# Nanobody designs against a putative fungal DNA damage response protein

The starting design was a 120-residue nanobody (VHH) modelled against a putative DNA damage response protein from fungi. All structures and binding outcomes here were predicted by computer, and none was measured. Residues are numbered sequentially along each chain, without an antibody numbering scheme.

Target sequence: MSALTNPVNWILAAVLGYISYNFFAAAAAPELPPPRPKLPALVFKEYTPKELTEFDGRTDDTRILIAVQGKIFDVTRGRNFYGPGGPYGNFAGRDASRGLAKNSFDSEMLVPVDGPIDKLEDLTDDEKEALSDWAMHFEGKYQHVGTLVENKN

Starting nanobody: QVQLQESGGGLVQPGGSLRLSCTASESLSSINIMGWYRQISGKERELVARIATKNGGTDYSDSVKGRFTITRDNTKNTVYLQMNSLKRGDTAVYYCNAIFFRSGDLYSIWGQGTQVTVSS

Predicted starting complex, target first:
């Protein structure tokens, strides 16, 4: 019981308790986020507009896919552009073709996901060229992971 | 290489107005999007307003609609943010942003930021 009467022992116990508490608290609630698991490789496949909407990057573990001219690209590494809050984040999980061609954020640039794919029949030659430039950008920088196909009833 | 020069920040009373300017070092015709973001102390940077340089289309956050207006002057390579009916909640560092292609790659650049303080 000399530990209860010696103030140095109380200080040491408090320090050890503090260190132990912080050590276990740090282990139970890491100071750094855990490493994100490496996302599995995507198999090249067909996606409907409805299926594509699942890949909108709403969490760090969700891939970001974008359709451009019927091709689907994994733009997850470009989250600063295409993720939530990015300048093109409204296209995450969507067919971006019309919005990119017209350089427009308007909601009309996104056709309903339960309807037919946008045929882009009204694009001017300049808009088609702009869209082609975007498509070349995606081909050069991001993995081509699928094709956009019509919804099935 | 594209550089942004911001100006127009300052101290203003609630209900007052300010106009921010952002001048690009290159033609606005070579830029896809210019816009303004703000960082309120203790919060993440958030969109305020953006303008698509080709067609002039604009987008605003809900918190500024009807009070703020983004415009462009292609002859001066400048975008403006007219901020009216300012509230204490608009106090932030405001950043100009430009999104553009270069050699097939997409780039995002930022200005240095300008302080806007709304206080009585």
């Amino acid at each position: 019981m000399s530990a209860l009467t010696n103030p140095v022992n109380w200080i040491l116990a408090a320090v050890l308790g503090y260190i132990s508490y912080n050590f276990f608290a740090a282990a139970a609630a890491p100071e750094l986020p855990p490493p994100r698991p490496k996302l599995p490789a995507l198999v090249f496949k067909e996606y409907t507009p409805k299926e594509l909407t699942e890949f909108d990057g709403r969490t760090d573990d969700t891939r970001i896919l974008i359709a451009v001219q019927g091709k689907i690209f994994d733009v997850t590494r470009g989250r600063n552009f295409y993720g939530p809050g990015g300048p093109y984040g409204n296209f995450a999980g969507r067919d971006a073709s019309r919005g990119l061609a017209k350089n427009s954020f308007d909601s009309e640039m996104l056709v309903p996901v339960d309807g037919p794919i946008d045929k882009l029949e009204d694009l001017t030659d300049d808009e088609k060229e702009a869209l082609s430039d975007w498509a070349m950008h995606f081909e050069g920088k991001y993995q081509h992971v699928g094709t956009l196909v019509e919804n099935k009833n | 290489q594209v550089q942004l020069q911001e100006s127009g920040g300052g101290l203003v009373q609630p209900g007052g107005s300010l106009r921010l300017s952002c001048t690009a070092s290159e033609s606005l015709s070579s830029i896809n999007i210019m816009g303004w973001y703000r960082q309120i102390s203790g919060k993440e940077r958030e969109l305020v307003a953006r303008i698509a340089t080709k067609n002039g289309g604009t987008d605003y956050s809900d918190s500024v609609k009807g009070r703020f207006t983004i415009t462009r002057d292609n002859t001066k390579n400048t975008v403006y943010l007219q901020m009216n009916s300012l509230k204490r909640g608009d106090t932030a560092v405001y950043y100009c942003n430009a999104i553009f292609f270069r050699s097939g790659d997409l780039y995002s650049i930022w200005g240095q930021g300008t302080q806007v303080t709304v206080s009585s």

The nanobody's CDR2 lay along the target's K102–F105 stretch. Its A52 and D59 rested on target F105, its N55 hydrogen bonded to the backbone of target K102, and its R50 to that of target P87. In CDR1, I33 sat against target P87, Y88 and F105, while the backbone of N32 bonded to target N103. CDR3 covered a largely aromatic patch, target F81, Y88, W134 and H137, using I99, F101, G104, L106 and S108.

All mutations were in the nanobody. Each design was made from and compared with the baseline, the best design up to that point.

Design 1. I33W+L106Q made predicted binding much weaker. The complex could not be modelled reliably, so the new contacts were unknown. Tryptophan may have crowded the space I33 filled among target P87, Y88 and F105, and polar glutamine may have suited target F81, Y88 and W134 less well than leucine. The two effects could not be separated.

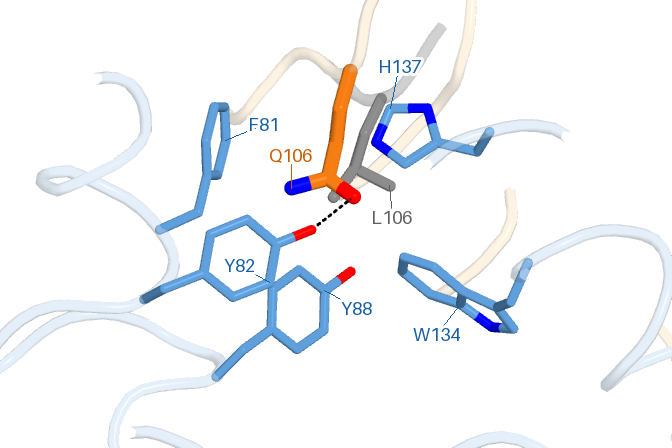
L106Q is shown near target F81, Y88 and W134, with the old side chain in gray, the new one in orange and target residues in blue. The close-ups each come from a single predicted structure, whose polar contacts are dashed; a bond that most other predictions lack is treated as absent in the text.

Design 2. With A52L in CDR2, the modelled interaction got weaker. Leucine kept alanine's contacts with target N103 and F105 and added target S104, but the backbone hydrogen bond from nanobody N32 to target N103 disappeared. The extra bulk probably nudged the two proteins out of their close fit.

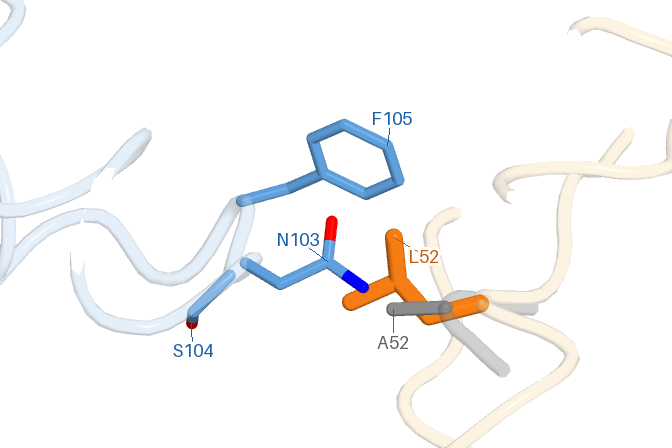
A52L is shown beside target N103, S104 and F105.

Design 3. R50M+I99W was far less likely to bind, by the model, and yielded no dependable structure. Methionine could not make arginine's hydrogen bond to the target P87 backbone, while tryptophan brought a large ring where CDR3's I99 had met target F81, P87 and Y88. Either mutation, or both, could have been responsible.

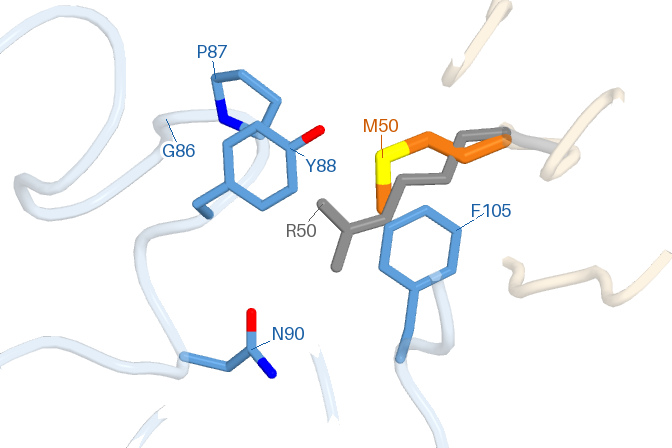
R50M is shown near target P87 and F105, with the variant laid onto the earlier design's pose.

Design 4. G57S improved predicted binding. Glycine at this CDR2 position had only grazed target F105, whereas serine lay against target S104 and hydrogen bonded to the F105 backbone. A small hydroxyl side chain seemed well matched to the exposed polar groups of that loop. G57S was carried into the baseline.

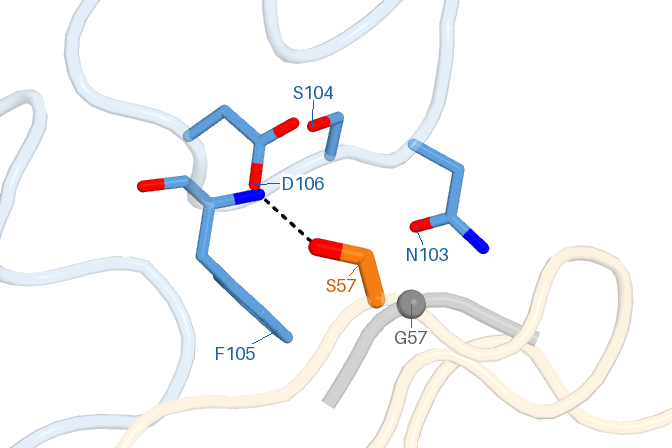
G57S is shown alongside target S104, F105 and D106.

Design 5. A52L, now on the baseline containing S57, was predicted to diminish binding sharply. Alanine had fitted against target N103 and F105, but with leucine the nanobody could not be placed with any certainty. As in design 2, there appeared to be little spare room here, though no contacts were available to explain the larger penalty.

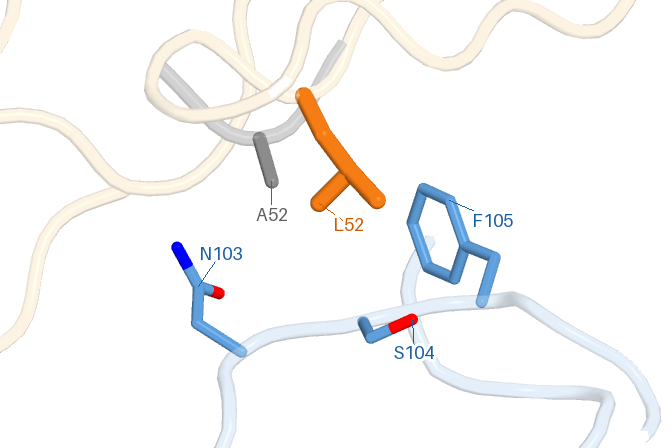
A52L is drawn with target N103, S104 and F105.

Design 6. Predicted binding was weaker with S57F. Phenylalanine still touched target S104, but the hydrogen bond to the target F105 backbone was gone. The ring has no hydroxyl, and its greater surface apparently did not make up for that.

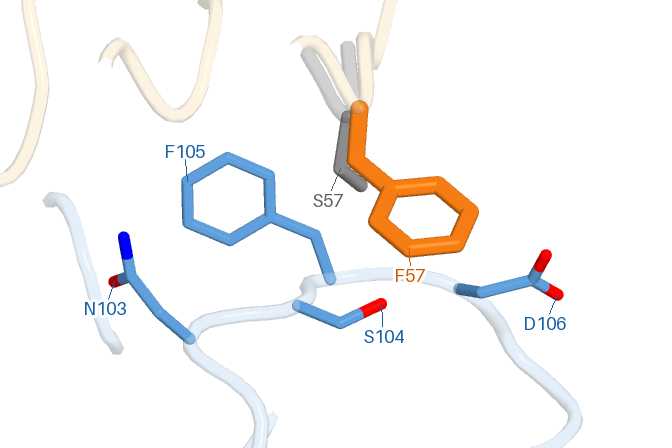
S57F is shown next to target S104 and F105.

Design 7. A52Q+S57Y reduced predicted binding. Glutamine stayed on target F105 but traded target N103 for S104. Tyrosine lay against target D106 and lost both of serine's partners, its hydroxyl presumably too far out to serve the same purpose. Elsewhere, nanobody N32 bonded to target N103 through its side chain instead of its backbone, and nanobody F101 reached target D133. These shifts brought no net benefit.

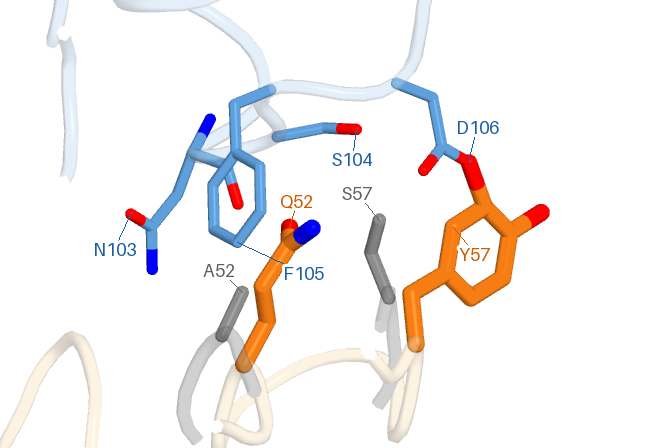
A52Q and S57Y are shown along the target loop from N103 to D106.

Design 8. For I33W+F101W the modelled interaction got much weaker, and no trustworthy binding mode emerged. Both mutations enlarged residues already in contact, I33 with target P87, Y88 and F105, and F101 with target W134 and H137. The shared I33W of designs 1 and 8 suggested crowding at position 33, without isolating it.

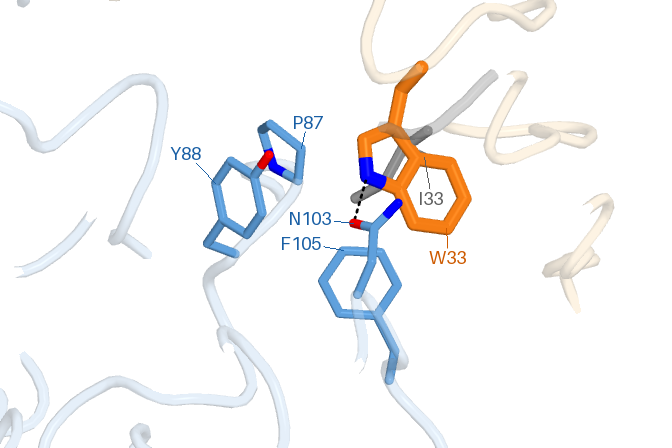
I33W is shown among target P87, Y88 and F105.

Design 9. T58D+L106W left predicted binding greatly reduced, with the nanobody's position unresolved. T58 in CDR2 had made only marginal contact with target F105, and aspartate added a charge near that nonpolar ring. Tryptophan may have been too large for leucine's place against target F81, Y88 and W134. Neither explanation could be checked separately.

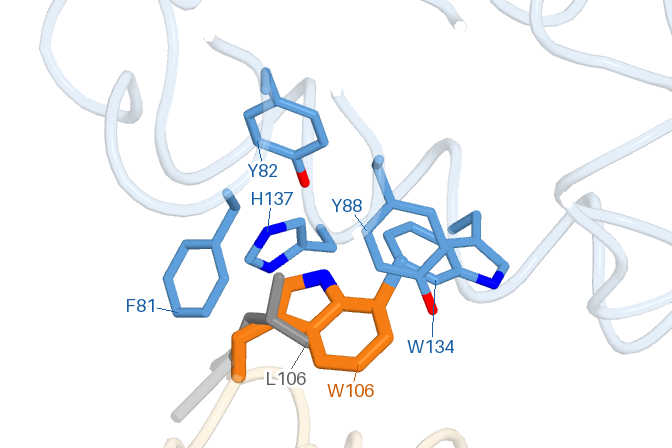
L106W is shown near target F81, Y88 and W134.

Design 10. The S57M design was less likely to bind, by the model. Methionine touched target D106 in place of serine's contact with target S104 and its bond to the F105 backbone. Nanobody A52 also lost touch with target N103. A flexible chain thus seemed no better a substitute for serine than the rings had been.

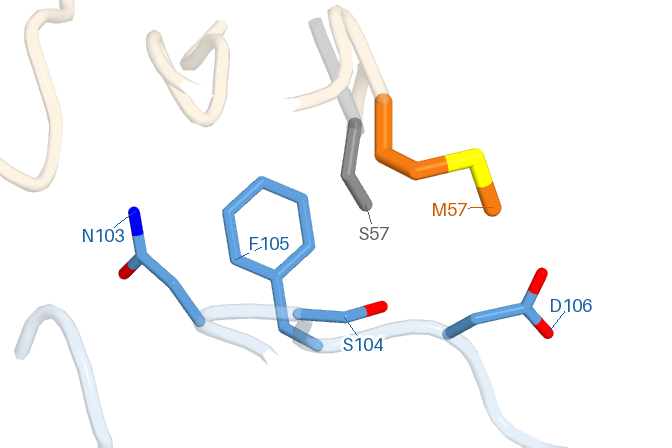
S57M is shown beside target S104, F105 and D106.

Design 11. I33Y+F101V weakened predicted binding severely and gave no reliable complex. Tyrosine was another large ring at position 33, facing target P87, Y88 and F105. Valine shortened the side chain that had reached target W134 and H137. Crowding at one site and lost packing at the other were both plausible.

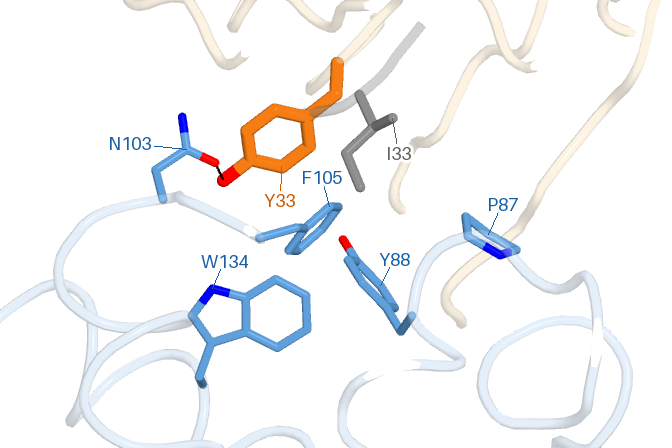
I33Y is drawn with target P87, Y88 and F105.

Design 12. With N55R+F101M, predicted binding was stronger. In the baseline, N55 only brushed target K102, N103 and S104. Arginine lay along target K102, hydrogen bonded to its backbone and formed a salt bridge with target E127, which may have offset the nearness of K102's positive charge. Methionine kept phenylalanine's contacts with target W134 and H137 and added D133, perhaps helped by its flexibility. The gain belonged to the pair, and both joined the baseline.

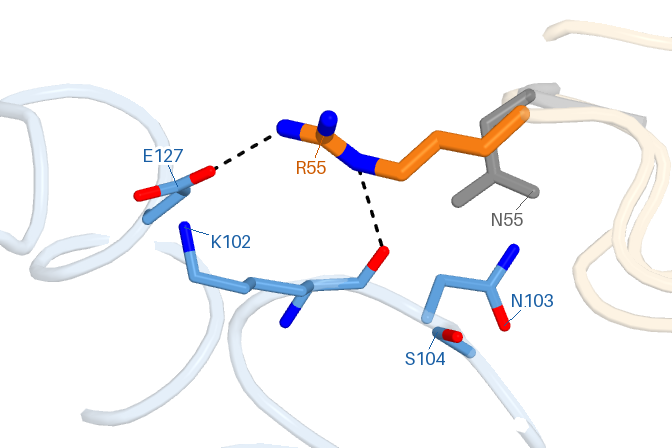
N55R is shown with target K102, N103 and E127.

Design 13. I33L was predicted to diminish binding. Leucine touched the same target residues as isoleucine, P87, Y88 and F105, so the contacts did not explain the loss. The two are equal in size but branch at different carbons, which hinted that exact shape mattered here.

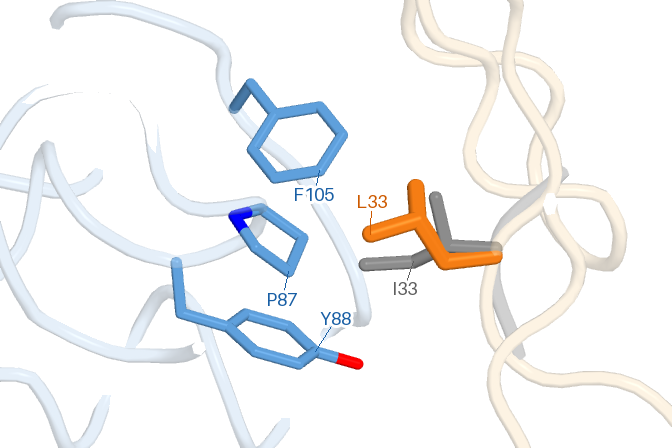
I33L is shown against target P87, Y88 and F105, with the old nanobody laid onto the new pose.

Design 14. Predicted binding fell steeply with I33L+R50S, and the model settled on no credible arrangement. The drop exceeded that for I33L alone, which implicated R50S, at least in this combination. Baseline R50 had bonded to the backbones of target G86 and P87 and rested on P87 and F105. Serine was probably too short to fill that space.

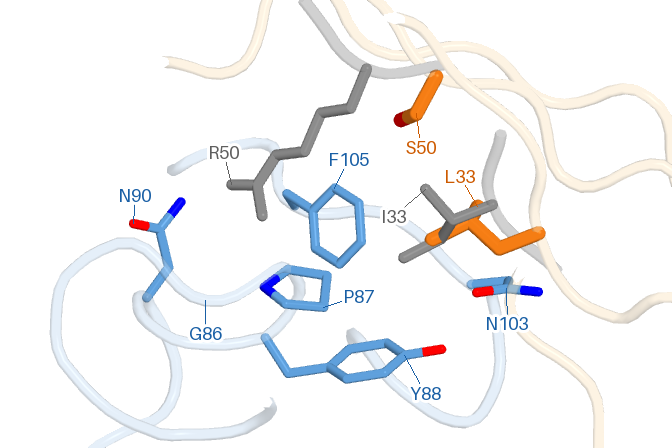
I33L and R50S are shown near target G86, P87, Y88 and F105.

Design 15. S57M, on the baseline containing R55 and M101, again made the modelled interaction weaker. Here serine touched target S104 and hydrogen bonded to both the target F105 backbone and target D106. Methionine merely leaned on D106, a poor exchange beside an acidic residue that favors polar partners.

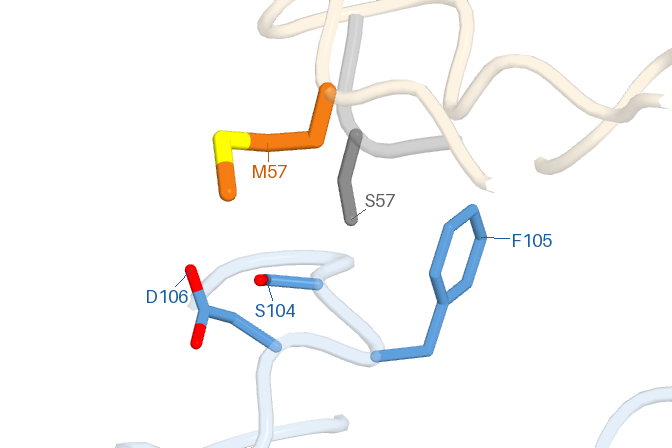
S57M is drawn with target S104, F105 and D106.

Design 16. I33T+R55V reduced predicted binding. Threonine kept target F105 and hydrogen bonded to target Y88, but gave up isoleucine's nonpolar packing on P87 and Y88. Valine touched target N103 and lost arginine's interactions with target K102 and E127. Nanobody R50 also lost its bond to target G86, and A52 its contact with target F105. The cost could not be assigned to one mutation.

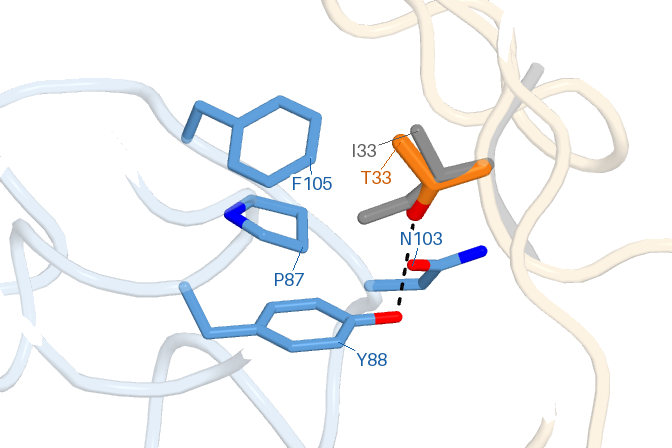
I33T is shown among target P87, Y88 and F105.

Design 17. R50L+G104S was predicted to boost binding. Leucine gave up arginine's hydrogen bonds to target G86 and P87 but still packed against P87 and F105, suggesting that nonpolar filling could suffice there. The nanobody's new S104 kept glycine's backbone bond to target H137 and added contact with target M136. Framework L47 also reached target G85, and nanobody K54 reached target N103. The individual contributions were unknown, and both mutations were kept.

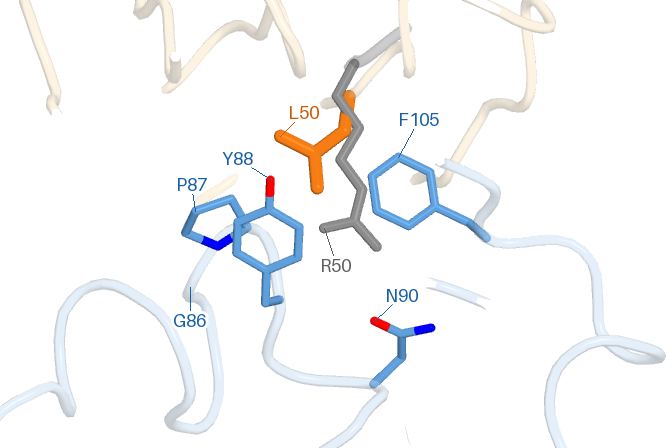
R50L is shown near target G86, P87 and F105.

Design 17 was the best overall, carrying R50L+N55R+G57S+F101M+G104S. Its predicted binding was much stronger than that of the starting design, and its interface was modelled with confidence.

Final nanobody: QVQLQESGGGLVQPGGSLRLSCTASESLSSINIMGWYRQISGKERELVALIATKRGSTDYSDSVKGRFTITRDNTKNTVYLQMNSLKRGDTAVYYCNAIFMRSSDLYSIWGQGTQVTVSS

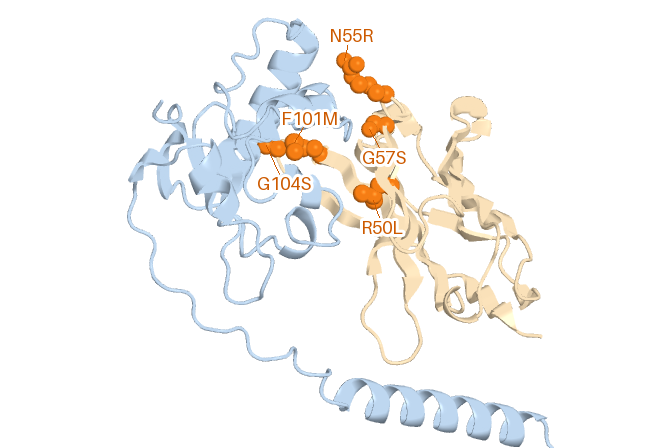
The whole final complex is shown with the target in pale blue, the nanobody in pale orange and the side chains that differ from the start as orange spheres.

Against this target, the predictions favored closely fitting aliphatic side chains on the ring-rich surface. Isoleucine was preferred at nanobody position 33, facing target P87, Y88 and F105, where even leucine scored as a predicted loss. Position 50 appeared to need enough bulk to cover target P87 and F105, as arginine and leucine did. In CDR3, I99 and L106 covered target F81, P87 and W134, although their replacements were only tried in pairs.

Along the target's K102–D106 stretch, the predictions favored a small alanine at nanobody position 52, a hydrogen-bonding serine at 57 and an intact backbone bond from N32 to target N103. They also favored a long, positive arginine at 55, reaching target E127, together with methionine at 101 against target D133, W134 and H137. Serine at nanobody position 104, beside target M136, was favored together with L50.

The predictions argued against enlarging nanobody positions 52 and 57 or shrinking 50 to serine. Every design with a large aromatic residue at 33, 99 or 106 was also predicted to bind much more weakly, though each carried a second mutation.